# Nanobody variants against a DUF3107 domain

The site on this DUF3107 domain-containing protein from Actinomycetota poses a mixed chemical problem. A β-strand offers backbone groups that need hydrogen-bond partners, while the side chains around it range from aliphatic and aromatic to charged. The structures and binding effects described here are computed, and however reasonable they look, none has been measured.

Target sequence: MRREVSIGFSGGQVLSARMDEDALRTLTGALGGQGWHEVTLEDGAVRLRLDEVVYVRVDASAHRVGFG

Starting nanobody: EVQLVESGGGLVQPGGSLRLSCAASGFAISKHYMSWVRQAPGKGLEWIGRINIDGTTAYNPSLESLVTISRDNSKNTLYLQMNSLRAEDTATYYCARVIFIIDGDDVEELYAVWGQGTTVTVSS

Co-folded model of the target and the binder:
Amino acid sequence: MRREVSIGFSGGQVLSARMDEDALRTLTGALGGQGWHEVTLEDGAVRLRLDEVVYVRVDASAHRVGFG
Amino acid sequence: EVQLVESGGGLVQPGGSLRLSCAASGFAISKHYMSWVRQAPGKGLEWIGRINIDGTTAYNPSLESLVTISRDNSKNTLYLQMNSLRAEDTATYYCARVIFIIDGDDVEELYAVWGQGTTVTVSS
């Protein structure tokens, strides 16, 4: 039900959070878009800029994505 | 406005070389993953390679000896150098801004922004 998610941004910041499948599906369906997107997390909500997202990693160890 | 514009395509003889350019505006290419892809007439998309945010590159193994991806961050421009061109390299070439979606071992490139493409024809 809940997934461990890391969201990487163009400035190098990483948001690590736990989110349910519905929230994850909503986020991944919005990727490629622009503007602010509200993400519901286990312990609250955040707004992120879709156009700043460079990766979404699901159910991985707490490491940066090694693509660059 | 976010935009990618490819250029440098044209007619080239077999065995020849060509460098394609991808000019970006509205964002800094140094802060994003960027890929080159191509589509031959009547076929699906074929991934050529990617340049990562840190400047390292990854290539389609079948093309690795023939292509080189580079960028000039001061000109906000991505390049694809192609050598030893063959008729099968005839295609429309696109650059794209990439978002990774990673689930376990499965890695997907989502092409968030596309260029309109530049056409390369390899013919004698």

Numbering runs sequentially along each chain and follows no antibody scheme. In the starting model, the nanobody's CDR3 pairs with the target strand, the backbone of binder Phe100 and Ile102 bonding to target Val54, Val56 and Val58. Binder Ile99, Ile101 and Leu110 gather around target Leu31, binder Tyr33 and Ile53 lie against target Val54, and binder Asp103 forms a salt bridge with target Arg3. Each mutant is made from the running best, initially this design, and compared with it.

## 1. D54L + I99W

This mutant scores far below the starting design. Binder Ile99 sits among target Leu31, Val53 and Val54, whereas binder Asp54, in CDR2, only grazes target Gly68. The mutant has no reliable pose, so its contacts are unknown. Tryptophan may be too bulky for the space isoleucine fills, though the two swaps cannot be judged separately.

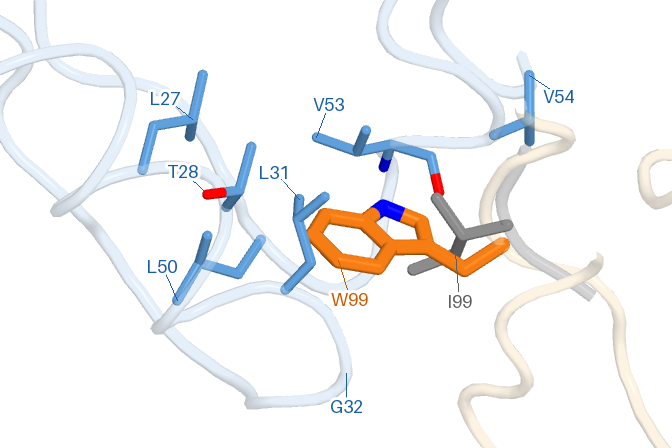
I99W overlaid on the earlier pose, with the old side chain in gray, the new one in orange and target residues, including Leu31, Val53 and Val54, in blue. Each close-up shows one of several predicted models, with close polar atoms joined by dashes; the text follows the consensus of the predictions, so the two can differ.

## 2. I99M + D103Q

Predicted binding is much weaker, and the model cannot place the nanobody with confidence. Methionine keeps binder position 99 hydrophobic but replaces a compact, branched side chain with a flexible one. Glutamine at binder position 103 lacks the charge that pairs with target Arg3. Looser packing or loss of the salt bridge could be responsible.

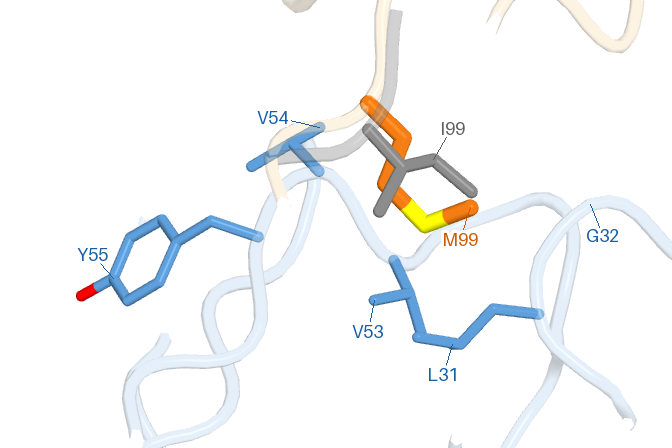
I99M beside target Leu31, Val53 and Val54.

## 3. I53T + L110Y

The modelled interface deteriorates sharply. Binder Ile53, in CDR2, rests on target Val54, and binder Leu110, in CDR3, on target Leu31. Threonine offers less nonpolar surface, while tyrosine brings a broad ring and a hydroxyl. Either might disturb these aliphatic contacts, but no dependable pose shows how.

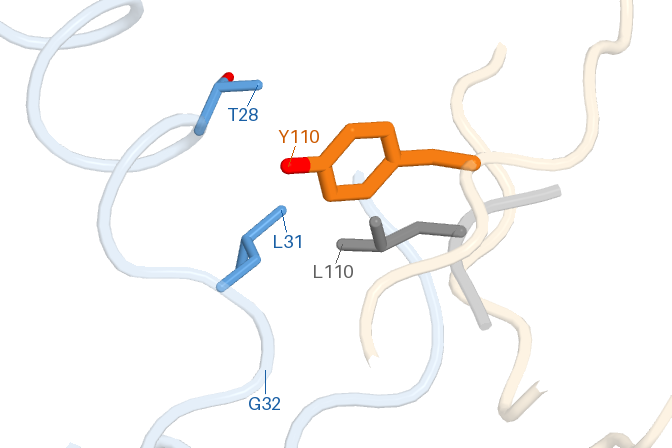
L110Y with target Thr28, Leu31 and Gly32.

## 4. I102T + V107P

The mutant comes out behind in the prediction, with an uncertain placement. Besides its backbone bonds, binder Ile102 lays its side chain against target Arg57 and Phe67, which the smaller threonine would probably cover less well. Binder Val107 has no persistent target contact, so proline there would presumably act through the shape of CDR3.

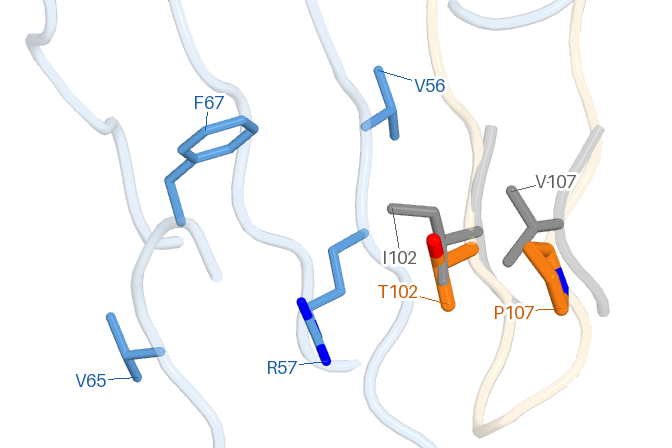
I102T + V107P with target Val56, Arg57, Val65 and Phe67.

## 5. Y33H + F100N

The modelled interaction gets much weaker. In the starting design, binder Tyr33 of CDR1 contacts target Val54 and Phe67, and binder Phe100 contacts target Tyr55 and Phe67. Both replacements are smaller and more polar, which plausibly strips hydrophobic cover from this patch. No trustworthy pose is available to confirm that.

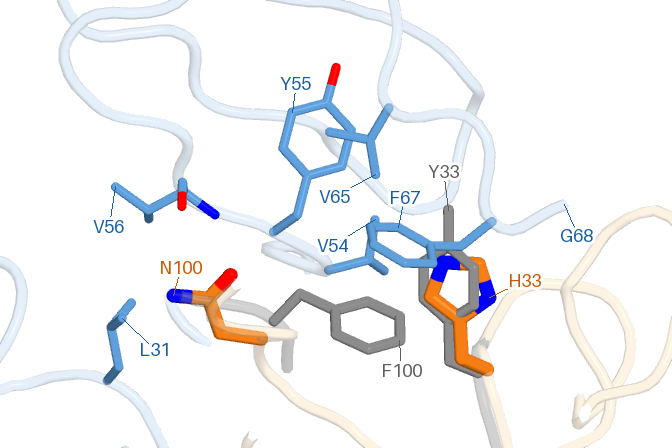
Y33H + F100N overlaid on the earlier pose, near target Val54, Tyr55 and Phe67.

## 6. H32Y + D103E

Predicted binding is stronger, and this mutant becomes the running best. Binder His32 only brushes target Ser10, Asp51 and Val54, whereas tyrosine settles against Ser10 and Val54 and hydrogen-bonds to the Asp51 backbone. Binder Glu103 keeps the salt bridge to target Arg3 without aspartate's close approach to target Asp59. Fuller packing and reduced charge repulsion may both contribute.

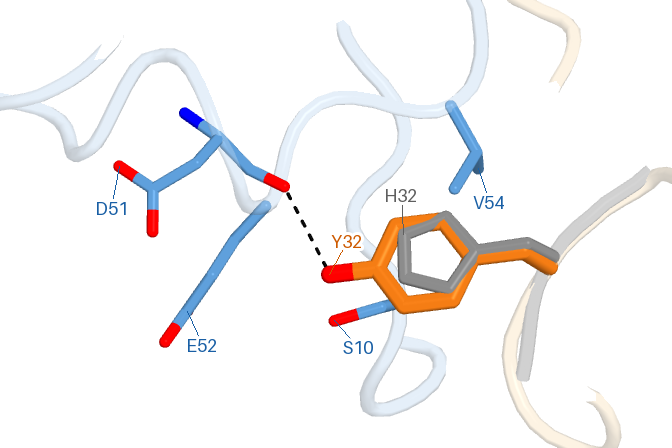
H32Y among target Ser10, Asp51, Glu52 and Val54.

## 7. Y32S + R97G

This pair scores far below the running best and yields no credible pose. Serine is probably too short to reproduce the contacts of binder Tyr32 with target Ser10, Asp51 and Val54. Binder Arg97 makes only a glancing contact with target Asp51, but glycine could loosen the base of CDR3.

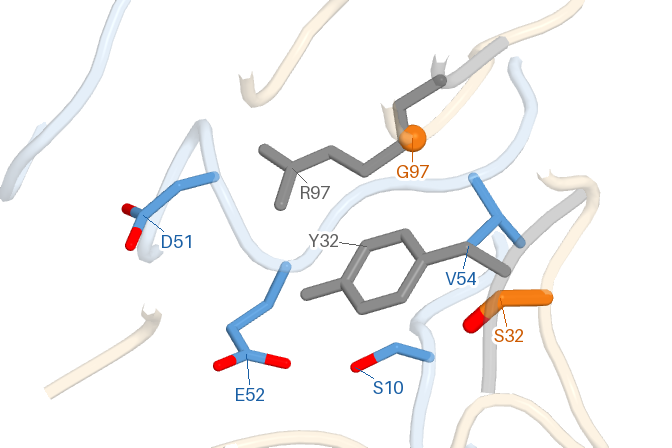
Y32S + R97G with target Ser10, Asp51 and Val54.

## 8. Y32G + F100L

The modelled interface improves, and both swaps are carried forward. Binder Gly32 retains only a faint touch on target Val54. Binder Leu100 keeps the backbone bonds to target Val54 and Val56 but gives up the ring's packing against target Tyr55. A backbone bond between binder Gly104 and target Val58 also disappears.

These losses do not explain the gain. They do show that Tyr32 is dispensable in this setting, which shifts suspicion in the previous mutant toward R97G.

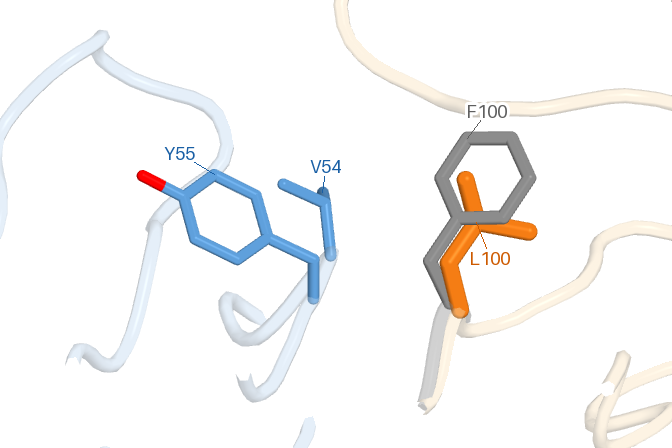
F100L beside target Val54 and Tyr55.

## 9. K31N + L110Y

Here predicted binding is weaker. Binder Asn31 lies against target Ser10 as lysine does, and binder Tyr110 keeps the contact with target Leu31 while adding a hydrogen bond to its backbone. The contacts give no clear reason for the decline. In general, a new hydrogen bond need not repay the cost of taking its partners out of water.

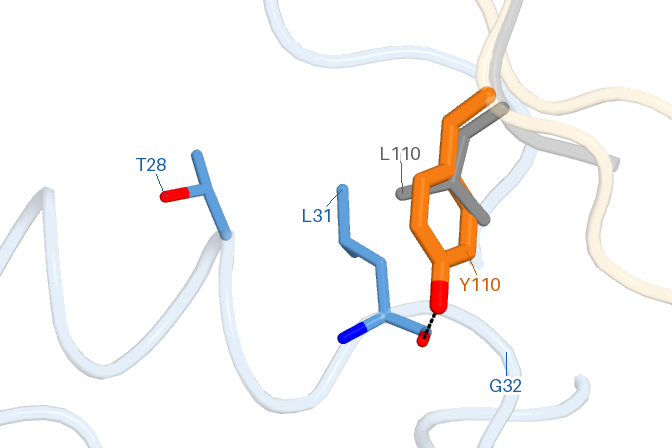
L110Y near target Thr28, Leu31 and Gly32.

## 10. L100Q + L110I

The mutant scores below the running best. Binder Gln100 preserves the backbone pairing with target Val54 and Val56, binder Ile110 still meets target Leu31, and binder Ile101 gains a contact with target Thr28. With the contacts largely intact, one possible cost is placing a polar amide beside the target's hydrophobic strand residues.

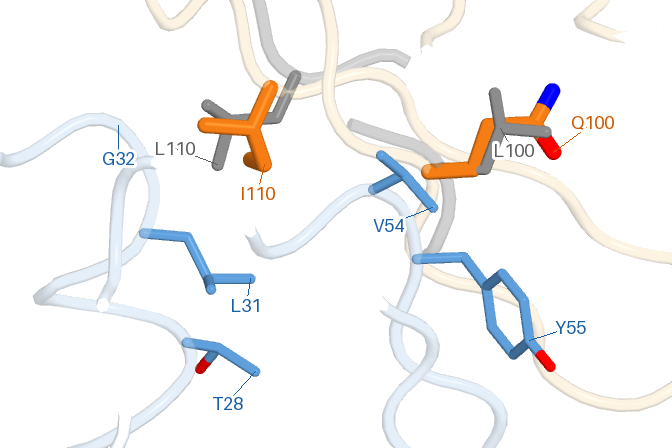
L100Q + L110I with target Thr28, Leu31, Val54 and Tyr55.

## 11. K31N + V98N

The modelled interaction gets weaker. Binder Lys31 rests against target Ser10, but asparagine now only skims target Ser10 and Val54. Binder position 98 has marginal contact with target Val54 before and after, so any effect there may be internal to the nanobody. K31N has fallen behind with different partners, which suggests a preference for lysine without proving it.

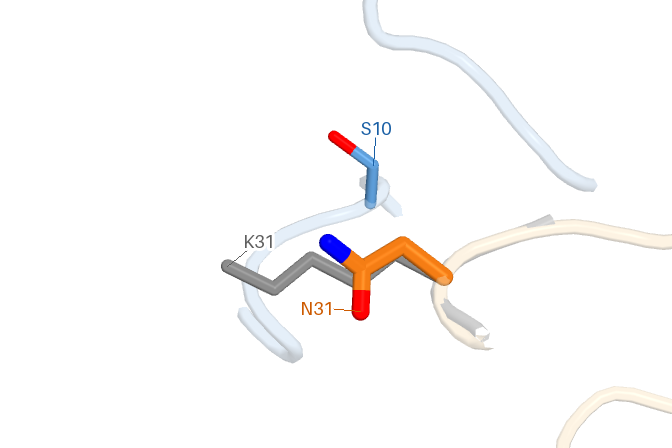
K31N next to target Ser10.

## 12. I102D + E103V

This mutant comes out far behind in the prediction, with no settled binding geometry. Valine cannot form the salt bridge that binder Glu103 makes with target Arg3. Aspartate at binder position 102 might seem a good partner for target Arg57, but arginine also offers a hydrocarbon stem, and isoleucine's packing may be worth more than an opposite charge.

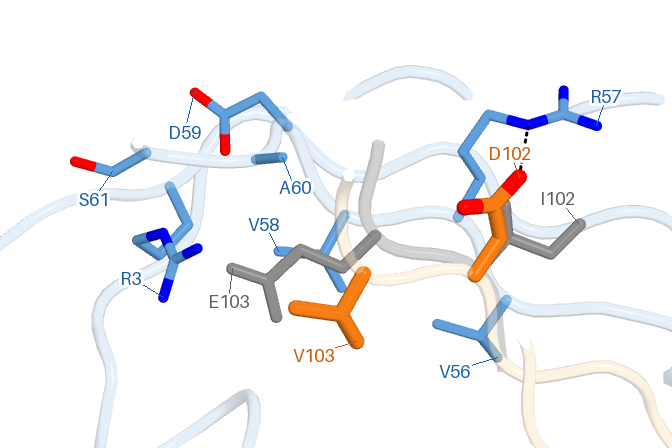
I102D + E103V with target Arg3 and the stretch from Val56 to Ser61.

## 13. I102P + E103V

Predicted binding is far weaker, and the pose is unresolved. Binder Ile102 pairs through its backbone with target Val56 and Val58. Proline has no amide hydrogen to donate and fits poorly within a paired strand, so it probably disrupts this arrangement. The charge at binder position 103 is again removed, so proline cannot take all the blame.

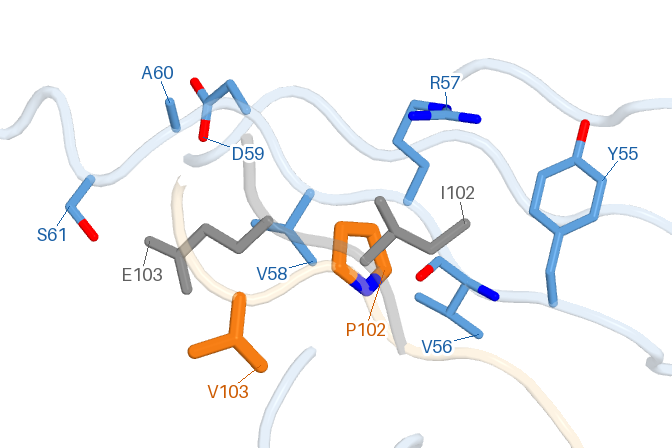
I102P + E103V overlaid on the earlier pose, along target Tyr55 to Ser61.

## 14. L100A + L110F

The modelled interface deteriorates greatly. Binder Ala100 keeps the backbone bonds, but binder Phe110 only grazes target Thr28 and Leu31, where leucine sits firmly on Leu31. Elsewhere, binder Lys31 leaves target Ser10, binder Ile53 shifts from target Val54 to Tyr55, and binder Arg97 loses the bond it makes to the target Asp51 backbone in the running best. Shrinking one side chain while enlarging another may reseat the whole nanobody.

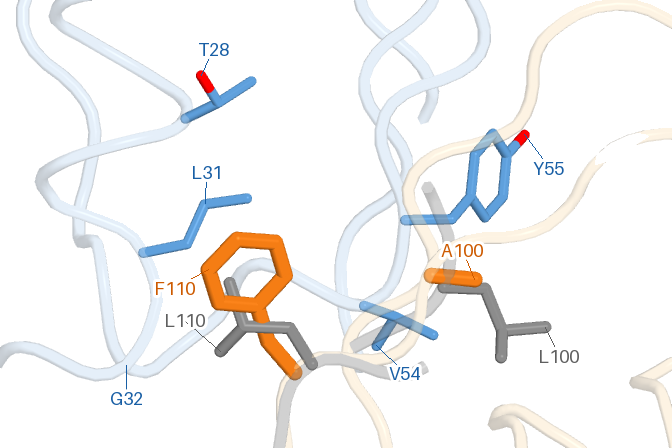
L100A + L110F with target Thr28, Leu31, Val54 and Tyr55.

## 15. I101P + A112G

These swaps score far below the running best and leave the placement in doubt. Both original contacts are light: binder Ile101 with target Leu31 and Val56, and binder Ala112 with target Gly32. A backbone effect is therefore plausible, since proline falls between the strand-pairing binder residues 100 and 102, and glycine adds flexibility near the end of CDR3.

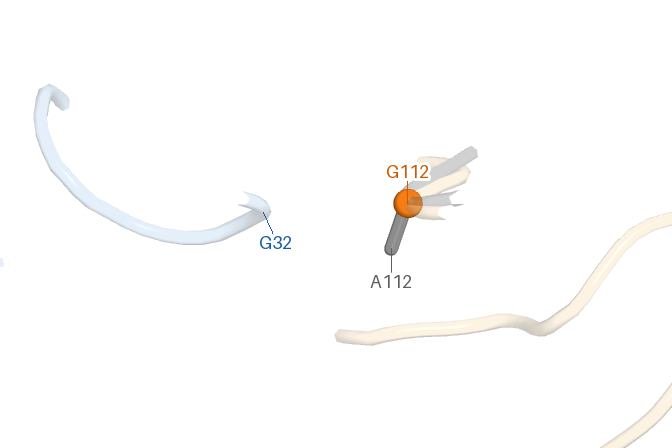
A112G overlaid on the earlier pose, beside target Gly32.

## 16. R97N + L100E

The modelled interaction gets far weaker, and no convincing complex emerges. Asparagine is probably too short to replace the hydrogen bond from binder Arg97 to the target Asp51 backbone. Glutamate puts a charge where binder Leu100 pairs with target Val54 and Val56. Together the swaps also make the binder more negative near target Asp51 and Glu52, which could add repulsion.

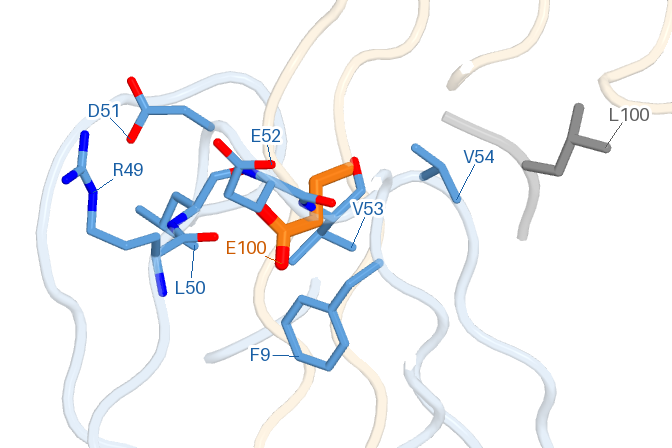
L100E overlaid on the earlier pose, with target Phe9 and Arg49 to Val54.

## 17. Y33V + I102Y

The prediction puts this mutant far behind. Binder Tyr33 covers target Val54 and Tyr55, whereas valine hardly reaches Val54. Binder Tyr102 keeps the backbone bonds and the contact with target Arg57, and adds one with target Tyr55. The visible loss is at position 33, making its ring the likelier explanation, although the added bulk at 102 may also carry a cost.

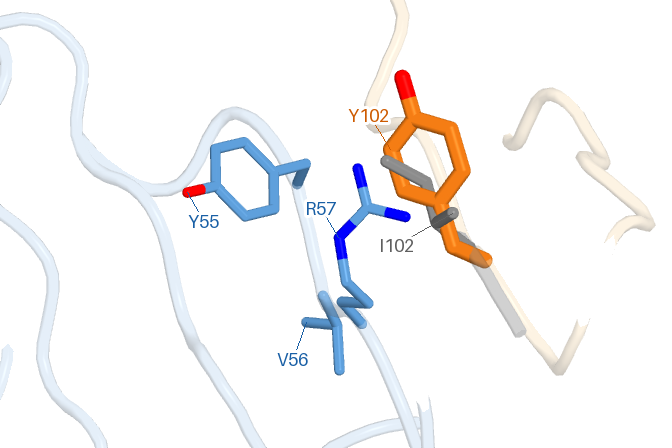
I102Y against target Tyr55, Val56 and Arg57.

## 18. A28P + L110I

This mutant scores above the running best and takes its place. Binder Ile110 maintains the packing against target Leu31, and binder Ile101 gains a contact with target Thr28, as it does in mutant 10, which shares L110I. Binder position 28 makes no lasting target contact with either residue, though proline might stiffen CDR1. Neither swap can claim the gain alone, but the result points to L100Q as the liability in mutant 10.

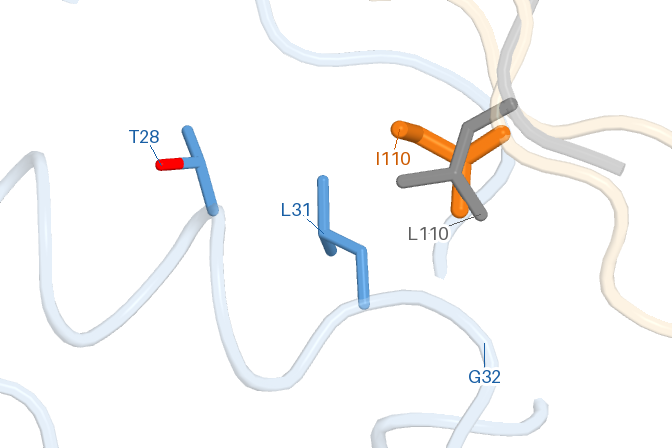
L110I with target Thr28, Leu31 and Gly32.

## 19. I101L + I102Q

Predicted binding is weaker, so neither swap is kept. Binder Leu101 still meets target Thr28 but trades target Leu31 for Val56. Binder Gln102 retains the backbone pairing and the contact with target Arg57, and binder Gly104 regains its backbone bond to target Val58. Reduced cover on target Leu31, or greater polarity at binder position 102, may outweigh that bond.

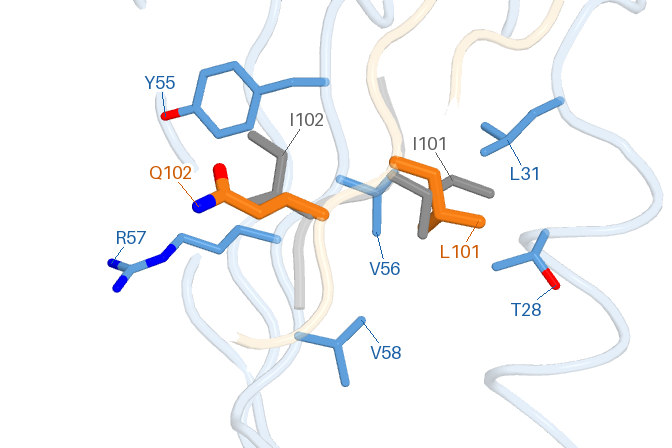
I101L + I102Q with target Thr28, Leu31 and Tyr55 to Val58.

## The best design and what the target favors

Mutant 18 is the best overall, scoring far above the start with a confidently modelled interface. It differs from the starting nanobody by A28P + H32G + F100L + D103E + L110I.

Final sequence: EVQLVESGGGLVQPGGSLRLSCAASGFPISKGYMSWVRQAPGKGLEWIGRINIDGTTAYNPSLESLVTISRDNSKNTLYLQMNSLRAEDTATYYCARVILIIEGDDVEEIYAVWGQGTTVTVSS

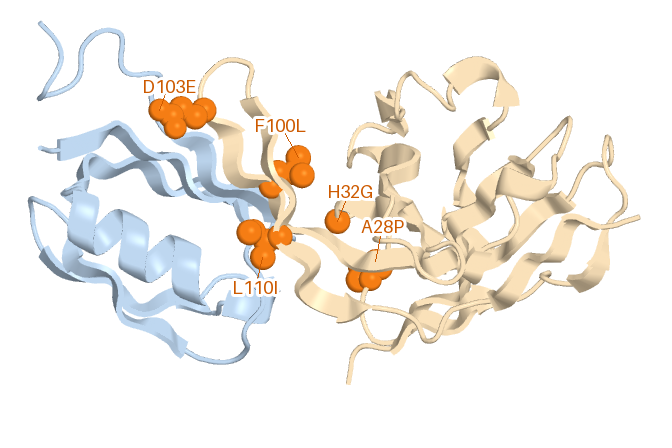
The whole final complex, with the target in pale blue, the binder in pale orange and the side chains that differ from the start as orange spheres.

Because every mutant combines swaps, preferences at single positions remain inferences. The predictions favor a CDR3 that extends the target's sheet, with binder positions 100 and 102 bonded to the backbone of target Val54, Val56 and Val58. That pairing survives in several lower-ranked mutants, so the side chains appear to matter too. Leucine fares best at binder position 100, and isoleucine at 102, against target Arg57.

Around target Leu31, the predictions favor branched aliphatic side chains, with isoleucine at binder positions 99, 101 and 110. Binder Tyr33 supplies an aromatic ring over target Val54 and Tyr55, and binder Ile53 adds nonpolar cover on Val54. At the polar margins, the preferred partners are binder Glu103 for target Arg3, binder Arg97 for the target Asp51 backbone, and binder Lys31 for target Ser10. Binder position 32 can do without a side chain.

The predictions argue against proline at binder positions 101 and 102, polar or charged residues at 100 and 102, alanine at 100, aromatic bulk at 99 and 110, and loss of the acid at 103.